The target is a cytochrome c oxidase subunit from Mesangiospermae, possibly shown here as a single domain, and the binder is an 85-residue designed miniprotein.

Target sequence: MDEIELKTAPVDFRFPTTNQSRHCFTRYIEFHRCVASKGEEAGECDKFAKYYRSLCPGEWVDKWNEQRESGTFAGPL

Starting binder: SMREKKKERLKRRFKLVLNFVRMLVEMWRQQGGLSKEEMKEYLKMFEKIGKNIIKEMEENGFKEEAEEMRKELEELFKEMFEKVQ

This is the structural model for those sequences.
């Protein structure tokens, strides 16, 4: 049922109904909190990067990295 | 110079905060997944981080840049909090 044209309410039911997707997003946020606080090159944030990369679909991570590095960010994610 | 390198690192960290916050709110608006209350908590956390970067800019003598950053932060977060309401 995932990713079908249904697009039911909830609008993106993958997030509300999948703990791993929610965990992915939360860990991604935590990584960026670390980077914002300590700088991109701080080794302390590497653990958070590994964490979200193990939980998040690689396609999402690739797109996010590409867009942030280019200075643009566009949905969908 | 080392002073210019410090300024550029602080500016880059600040831009990362702003860009990430825009992305976070846009993703939430399109896909959901977090409650309004959770989103407000994250906005407060990143706003505090942005303010700390601005304070660091001021402490290192970059007062004009810090003032510009303060205006950017205030404008962005006012808009972002309104979108999460």
């Amino acid at each position: 049922m995932d990713e079908i044209e249904l697009k039911t309410a909830p609008v993106d039911f993958r997030f509300p109904t999948t703990n791993q997707s929610r965990h992915c997003f939360t860990r991604y946020i935590e990584f960026h909190r670390c980077v914002a606080s300590k700088g991109e090159e701080a080794g302390e944030c590497d653990k958070f990067a590994k964490y979200y990369r193990s939980l998040c679909p690689g396609e999402w991570v690739d797109k996010w990295n590409e867009q942030r590095e280019s200075g643009t960010f566009a949905g969908p994610l | 110079s080392m002073r210019e390198k410090k300024k550029e690192r602080l500016k880059r960290r600040f831009k990362l905060v702003l860009n990430f916050v825009r992305m976070l709110v846009e993703m939430w608006r399109q896909q959901g997944g977090l409650s309004k209350e959770e989103m407000k908590e994250y906005l407060k956390m990143f706003e505090k981080i942005g303010k700390n970067i601005i304070k660091e800019m001021e402490e290192n003598g970059f007062k004009e840049e810090a003032e510009e950053m303060r205006k950017e932060l205030e404008e962005l977060f006012k808009e972002m909090f309104e979108k999460v309401q």

Every structure and binding effect described here was computed, not measured, and would need experiments to confirm it.

The first mutant carried Phe20→Leu and Phe46→Leu. In the starting design, our first reference, Phe20 on helix 1 lay against the target's Tyr28, Ile29 and His32, while Phe46 on helix 2 covered Ile29, His32 and Arg33. In the presence of the two substitutions, predicted binding to the target appeared diminished, and the reference stayed. The model could not place this mutant reliably, so there were no new contacts to compare. Leucine is nonpolar but has no aromatic ring, which may be what the site missed.

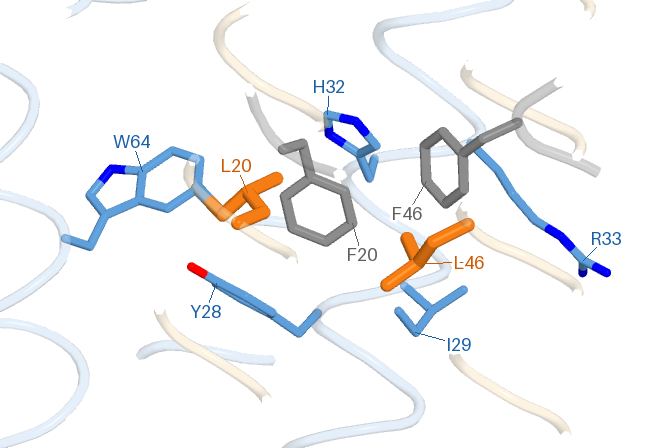
Close-up of Phe20→Leu and Phe46→Leu near target residues Tyr28, Ile29, His32, Arg33 and Trp64, with old side chains gray, new ones orange and the target blue. In every panel, a dashed line is a polar contact in that particular model; only those that persist from model to model count as bonds in the text.

Next came Met23→Leu with Glu72→Gln. Met23, on helix 1, touched the target's Tyr28; Glu72, on helix 3, had no steady contact. The predicted change in binding was an increase, and this mutant became the reference. Leu23 reached Trp64 and Gln67 as well as Tyr28, and Gln72 grazed Leu77. The binder's Met27 gained Tyr28, while its Ile49 lost Arg33. The wider nonpolar contact at position 23 fits the gain, but the two substitutions were not separated.

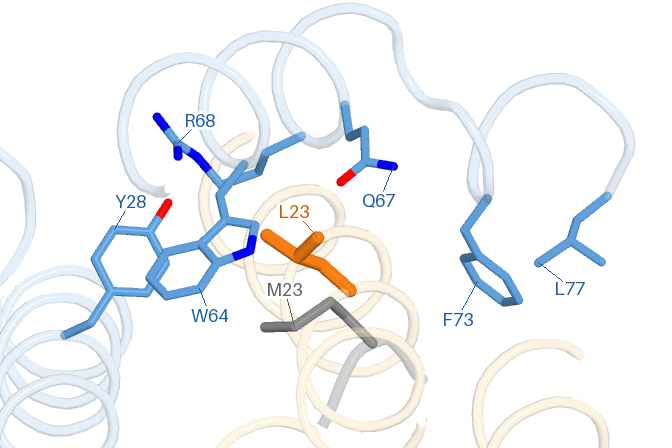
Close-up of Met23→Leu with target residues Tyr28, Trp64, Gln67, Arg68, Phe73 and Leu77.

The following mutant combined Lys15→Val, Leu24→Val and Leu34→Asp. Lys15 brushed the target's Ala74, Leu24 sat on Ile29, and Leu34, in the loop after helix 1, rested on Arg22 and Phe25. Predicted binding by this mutant trailed that of the reference by a wide margin, so the reference was kept. No dependable placement emerged. One likely problem is Asp34, which put a charge where a nonpolar side chain had met Phe25.

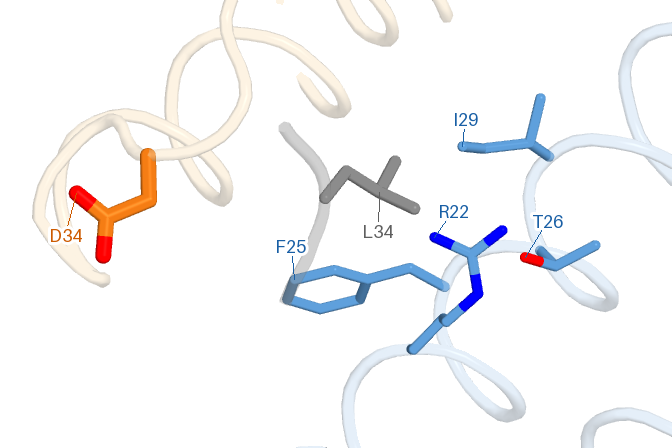
Close-up of Leu34→Asp, laid onto the earlier design's pose, with target residues Arg22, Phe25, Thr26 and Ile29.

Leu16→Ile, Phe46→Ile and Leu76→Met were then tried together. Leu16 only skimmed the target's Val35, Phe46 still covered Ile29, His32 and Arg33, and Leu76 had no steady contact. With these substitutions, the predicted affinity of the binder for the target fell sharply, and the reference was unchanged. Again the model gave no trustworthy interface. Isoleucine, like leucine before it, lacks the aromatic ring of Phe46, a plausible part of the loss.

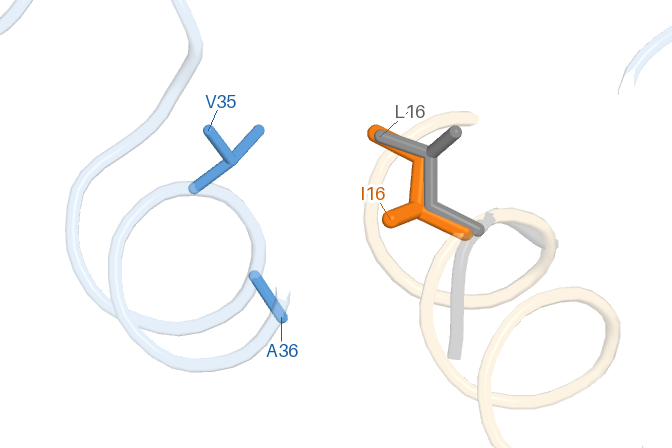
Close-up of Leu16→Ile, laid onto the earlier design's pose, with target residues Val35 and Ala36.

Position 16 changed again in the mutant with Leu16→Tyr and Gln72→Leu. In the reference, Leu16 skimmed Val35 and Gln72 grazed Leu77. Introduced into the binder, the pair gave a predicted affinity that was improved, and the mutant became the reference. Tyr16 hydrogen-bonded to the target's His32 and lay against His32, Val35 and Ala36, while Leu72 settled on Leu77. The binder's Lys15 and Glu68 also gained contacts at Leu77 and Pro76, though Arg12 lost its salt bridge with Glu40. Tyrosine offers both a ring and a polar hydroxyl, which suits this mixed patch.

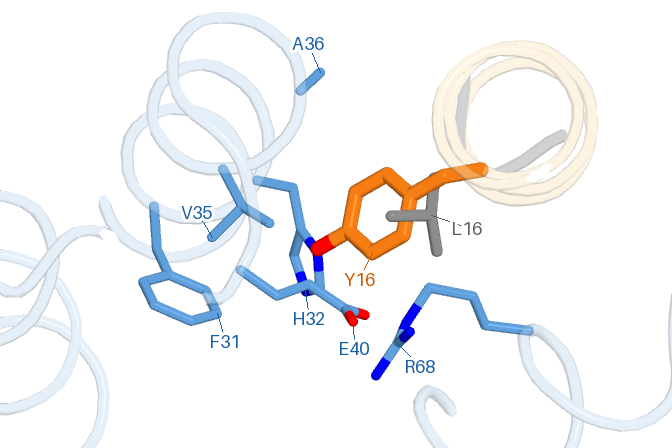
Close-up of Leu16→Tyr with target residues Phe31, His32, Val35, Ala36, Glu40 and Arg68.

Another mutant carried Lys11→Val, Tyr16→Lys and Leu23→Ala. Lys11 grazed the target's Leu77, Tyr16 held the contacts just described, and Leu23 touched Trp64, Gln67 and Arg68. The effect on target engagement was predicted to be reduced relative to the reference, which therefore stayed. Val11 lost its contact, Lys16 touched only Glu40, and Ala23 kept Gln67 and Arg68 but not Trp64. Lysine's charge can suit Glu40, but it probably could not replace the tyrosine's contacts with His32, Val35 and Ala36.

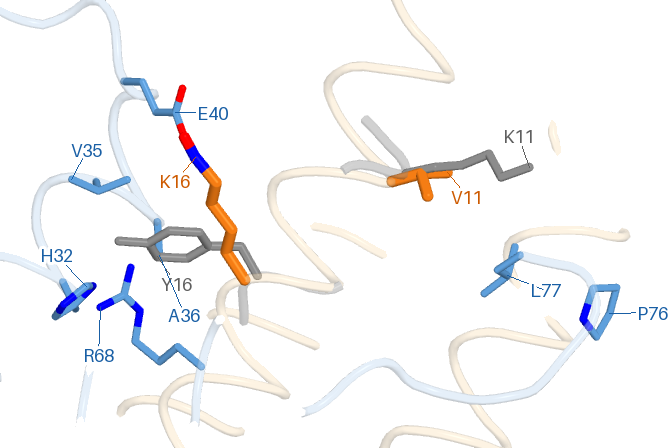
Close-up of Tyr16→Lys and Lys11→Val with target residues His32, Val35, Ala36, Glu40, Arg68, Pro76 and Leu77.

Lys15→Arg and Gly33→Leu followed. Lys15's side chain hydrogen-bonded to the backbone of the target's Leu77 and lay against that residue; Gly33, in the first loop, brushed Thr18 and Arg22. In the presence of both substitutions, binding to the target was predicted to be enhanced, and this mutant became the reference. Arg15 kept the hydrogen bond. Leu33 covered Ser21 and Phe25, and its backbone hydrogen-bonded to the target's Arg22. The nonpolar side chain that glycine lacks probably suited Phe25, though Arg15 may have contributed.

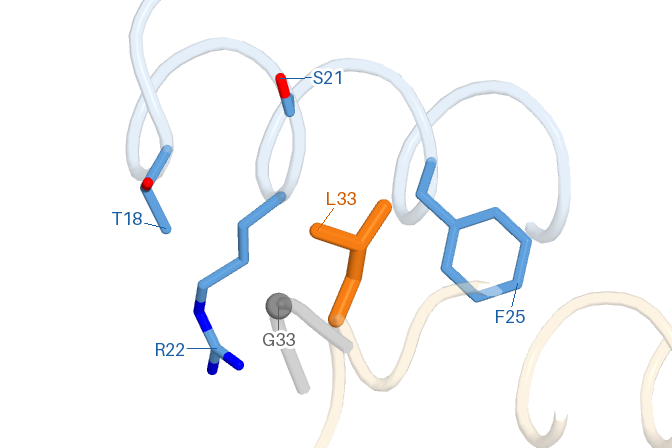
Close-up of Gly33→Leu with target residues Thr18, Ser21, Arg22 and Phe25.

The next mutant had Val17→Met and Met69→Ala. Val17 lightly touched the target's Ala36, and Met69 on helix 3 sat against Leu77. The predicted change in binding was essentially none, and the reference was retained. Met17 made fuller contact with Ala36, while Ala69 only grazed Leu77. A larger side chain at one site and a smaller one at the other may have offset each other.

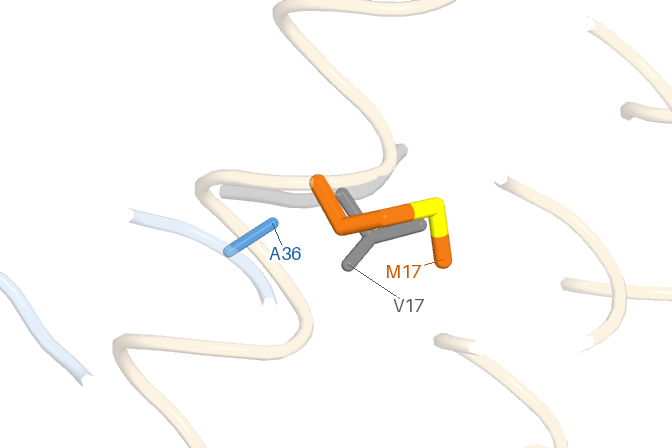
Close-up of Val17→Met with target residue Ala36.

Leu18→Met and Phe46→Asp were paired next. Leu18 rested on the target's Phe73, and Phe46 on Ile29, His32 and Arg33. Predicted binding by this mutant fell far short of the reference, which remained in place. Met18 kept Phe73, but Asp46 merely brushed Arg33. Binder residues Val17 and Ile49 gained contacts, while Tyr16 lost Glu40, Leu24 lost Phe25 and Tyr42 lost a hydrogen bond to the target's Glu30. A small, charged side chain is a poor substitute for a large ring beside Ile29, a likely contributor.

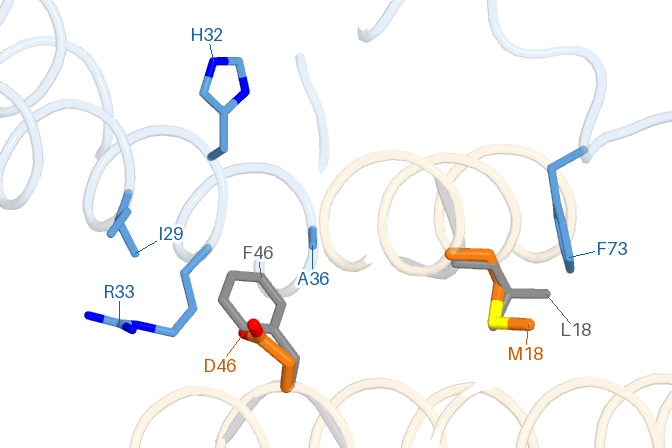
Close-up of Phe46→Asp and Leu18→Met with target residues Ile29, His32, Arg33, Ala36 and Phe73.

In the mutant with Arg15→Phe and Tyr16→Asn, two neighbors changed. Arg15's side chain hydrogen-bonded to the backbone of Leu77, and Tyr16 hydrogen-bonded to His32 while covering His32, Val35, Ala36 and Glu40. With both substitutions, the affinity of the binder for the target was predicted to drop heavily, leaving the reference as it was. No reliable arrangement was found. Phenylalanine's side chain cannot hydrogen-bond as arginine's does, and asparagine has no ring; either could have hurt.

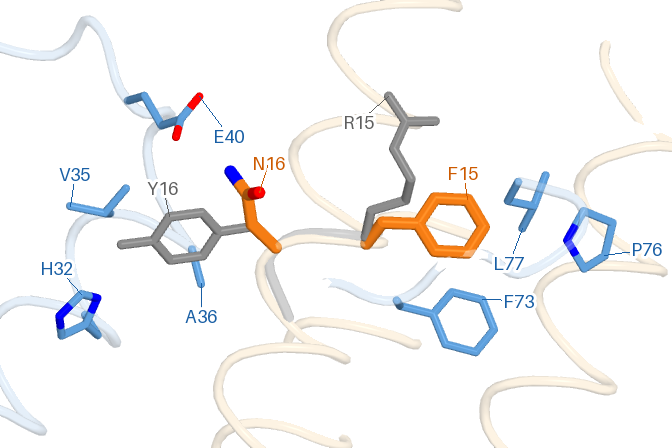
Close-up of Tyr16→Asn and Arg15→Phe, laid onto the earlier design's pose, with target residues His32, Val35, Ala36, Glu40, Phe73, Pro76 and Leu77.

Phe14→Met came with Glu38→Gln. Phe14 sat on the target's Leu77, and Glu38 on helix 2 formed a salt bridge with the target's Arg22. Introduced into the binder, the pair gave a predicted affinity that was about the same, and the reference carried on. Met14 still covered Leu77, but the neutral Gln38 had no steady contact. The contacts alone don't explain why losing a salt bridge cost so little; it may contribute only weakly here.

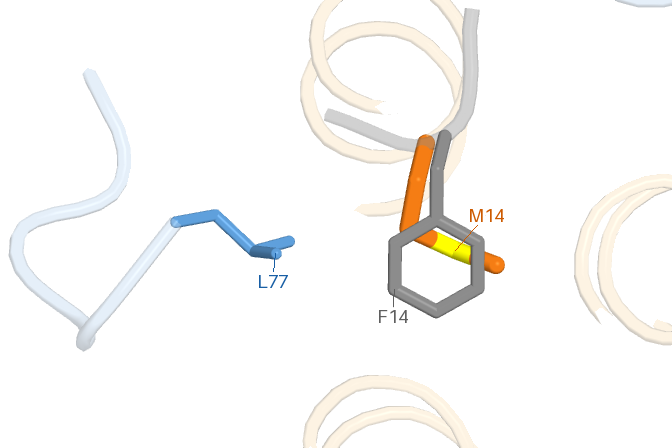
Close-up of Phe14→Met with target residue Leu77.

Lys5→Met, Leu23→Ala and Leu72→Gln were then combined. Lys5 had no steady contact, Leu23 touched the target's Gln67 and Arg68, and Leu72 lay on Phe73 and Leu77. The effect on target engagement was predicted to be improved relative to the reference, and this mutant took its place. Met5 still touched nothing steadily, Ala23 kept Arg68, and Gln72 kept Leu77. Nearby, the binder's Phe20 and Met27 gained Arg68, and Gln30 gained a hydrogen bond to Gln67; Leu34 lost Arg22. The smaller alanine may have made room for its neighbors, but no substitution was tested alone.

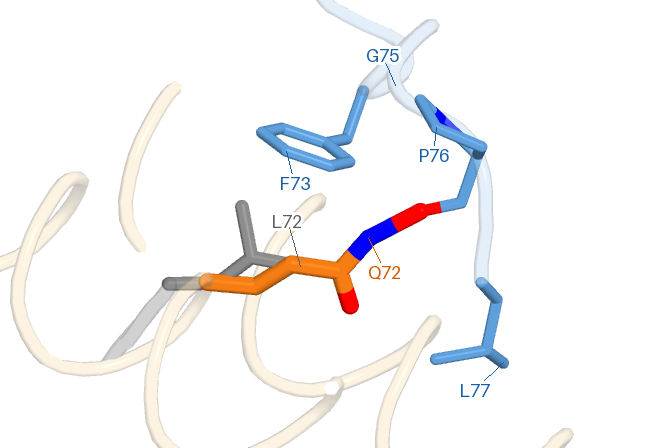
Close-up of Leu72→Gln with target residues Phe73, Gly75, Pro76 and Leu77.

Two acids were introduced by Gln30→Glu and Met45→Glu. Gln30 hydrogen-bonded to the target's Gln67, and Met45 lay against Arg33. In the presence of both, binding to the target appeared unaffected in the prediction, so the reference stood. The binder's Glu30 kept its hydrogen bond and added a salt bridge with Lys63; Glu45 kept Arg33 and added a salt bridge with it. Opposite charges suit both pairings, but Tyr42 lost its hydrogen bond to the target's own Glu30, perhaps canceling the benefit.

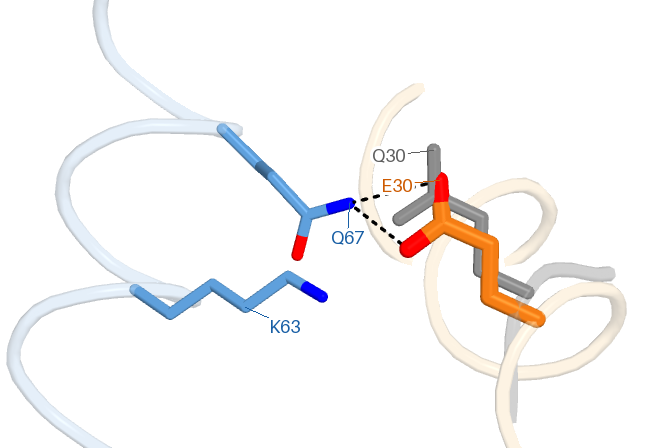
Close-up of Gln30→Glu with target residues Lys63 and Gln67.

A triple mutant carried Glu26→Arg, Met27→Ile and Leu33→Met. Glu26 brushed the target's Gln67, Met27 touched Phe25, Tyr28, Trp64 and Arg68, and Leu33 covered Phe25. The predicted change in binding was again close to none, and the reference was kept. Arg26 also brushed Ser70 and Gly71, Ile27 retained only Phe25 and Trp64, and Met33 reached Ser21, Phe25 and Trp64. The binder's Gln31 lost its packing against Trp64. All the nonpolar swaps stayed nonpolar, which may be why the result held.

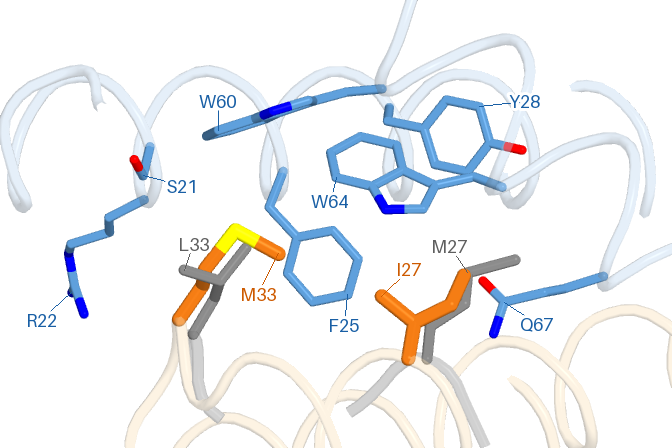
Close-up of Met27→Ile and Leu33→Met with target residues Ser21, Arg22, Phe25, Tyr28, Trp60, Trp64 and Gln67.

Asn19→Asp and Phe20→Met altered adjacent positions. Asn19 lay against the target's Thr72 and Phe73, its side chain hydrogen-bonding to Phe73's backbone; Phe20 covered Tyr28, Ile29, His32 and Arg68. Predicted binding by this mutant trailed that of the reference, which was not replaced. Asp19 kept only Thr72, and Met20 only His32 and Arg68, while Tyr16 lost Glu40. Losing the hydrogen bond at 19 and the ring at 20 are both credible causes.

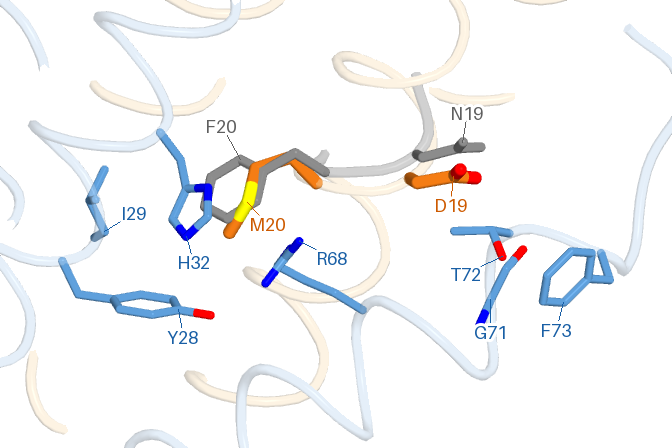
Close-up of Phe20→Met and Asn19→Asp with target residues Tyr28, Ile29, His32, Arg68, Gly71, Thr72 and Phe73.

Tyr16→Phe was tested with Leu18→Ile. Tyr16 had its hydrogen bond to His32 and its contacts with His32, Val35, Ala36 and Glu40; Leu18 rested on Phe73. With these substitutions, the predicted affinity of the binder for the target fell, and the reference stayed put. Phe16 kept His32, Val35 and Ala36 but lost the hydrogen bond and Glu40. Ile18 had no steady contact, and Asn19 lost its packing on Phe73. The missing hydroxyl is a probable factor, alongside the weakened contact at Phe73.

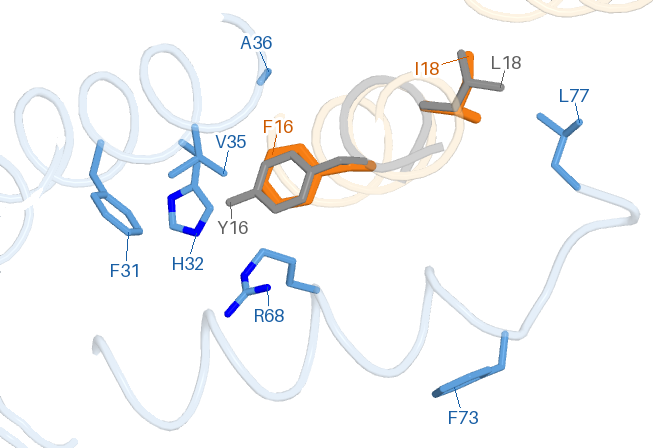
Close-up of Tyr16→Phe and Leu18→Ile with target residues Phe31, His32, Val35, Ala36, Arg68, Phe73 and Leu77.

The mutant with Arg12→Leu and Glu68→Asp touched two edges of the interface. Arg12 brushed the target's Glu40, and Glu68 lay against Leu77. Introduced into the binder, the pair gave a predicted affinity that was compromised, so the reference persisted. Neither new residue made a steady contact. Arg9 picked up a salt bridge with Glu40, but Arg13 lost its hydrogen bond to Ser37's backbone and Tyr16 lost Glu40. Aspartate is shorter than glutamate, which may explain the lost contact with Leu77.

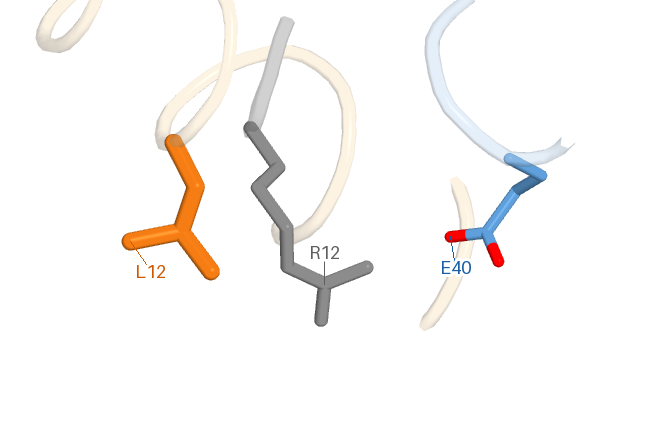
Close-up of Arg12→Leu with target residue Glu40.

Tyr16→Leu and Gln72→Glu formed another pair. Tyr16 still engaged His32, Val35, Ala36 and Glu40, and Gln72 sat on Leu77. The effect on target engagement was predicted to be reduced relative to the reference, which held its place. Leu16 touched only Glu40, and Glu72 merely grazed Leu77. Leucine has neither the ring nor the hydroxyl of tyrosine, a likely reason, though the added charge at 72 may also have mattered.

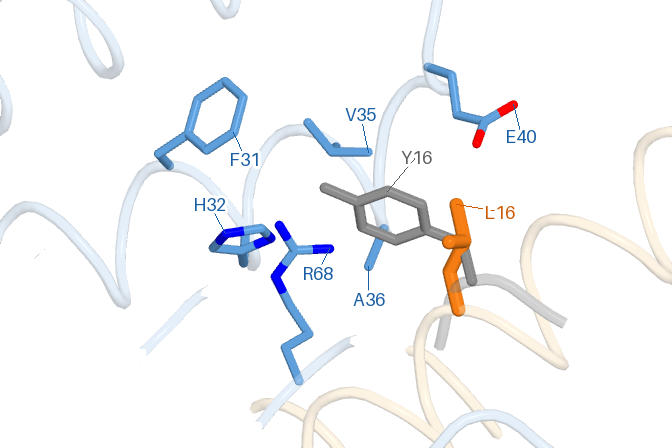
Close-up of Tyr16→Leu with target residues Phe31, His32, Val35, Ala36, Glu40 and Arg68.

The overall best was therefore the mutant that introduced Lys5→Met, Leu23→Ala and Leu72→Gln, on top of the earlier Leu16→Tyr, Lys15→Arg and Gly33→Leu. Its predicted binding was far better than the starting design's.

Best binder: SMREMKKERLKRRFRYVLNFVRALVEMWRQQGLLSKEEMKEYLKMFEKIGKNIIKEMEENGFKEEAEEMRKQLEELFKEMFEKVQ

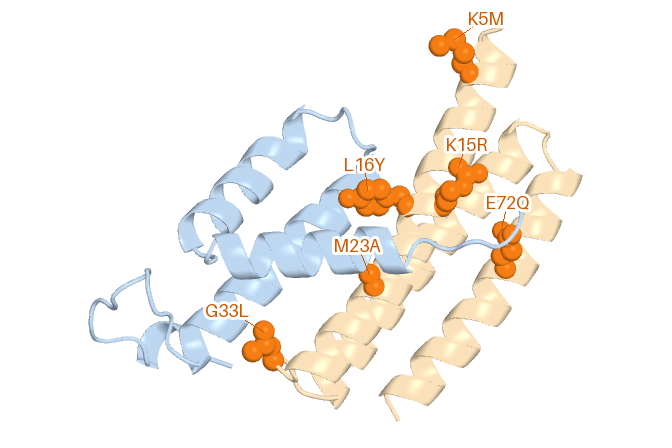
The whole final complex, with the target pale blue, the binder pale orange and the side chains that differ from the start shown as orange spheres.

What the predictions favor is a broad, mostly nonpolar interface with a few well-placed polar contacts. Position 16 is the clearest case: tyrosine meets His32, Val35, Ala36 and Glu40, and every mutant that replaced it with Lys, Asn, Phe or Leu was predicted to be worse, though always alongside other substitutions. Positions 20 and 46 favor phenylalanine against Ile29 and His32; smaller or charged replacements accompanied losses each time. Around Phe25, nonpolar side chains are favored at 24, 27, 33 and 34, and position 33 seems to accept either leucine or methionine.

At the target's tail, Leu18 and Asn19 engage Phe73, while a basic residue at 15 can hydrogen-bond to Leu77's backbone. Position 72 appears to favor a neutral side chain: glutamine and leucine both appeared in improved mutants, while glutamate did not. Position 23 depends on its surroundings, since alanine appeared in both a weaker and a stronger mutant.

The main things to avoid are a charge in place of Phe46 or Leu34, and the loss of Tyr16's ring or hydroxyl. Extra salt bridges are not a dependable route to improvement: adding them at 30 and 45, or losing one at 38, left predicted binding about the same. Because nothing was tested singly, these are best read as strong hints about combinations, with single substitutions the natural next check.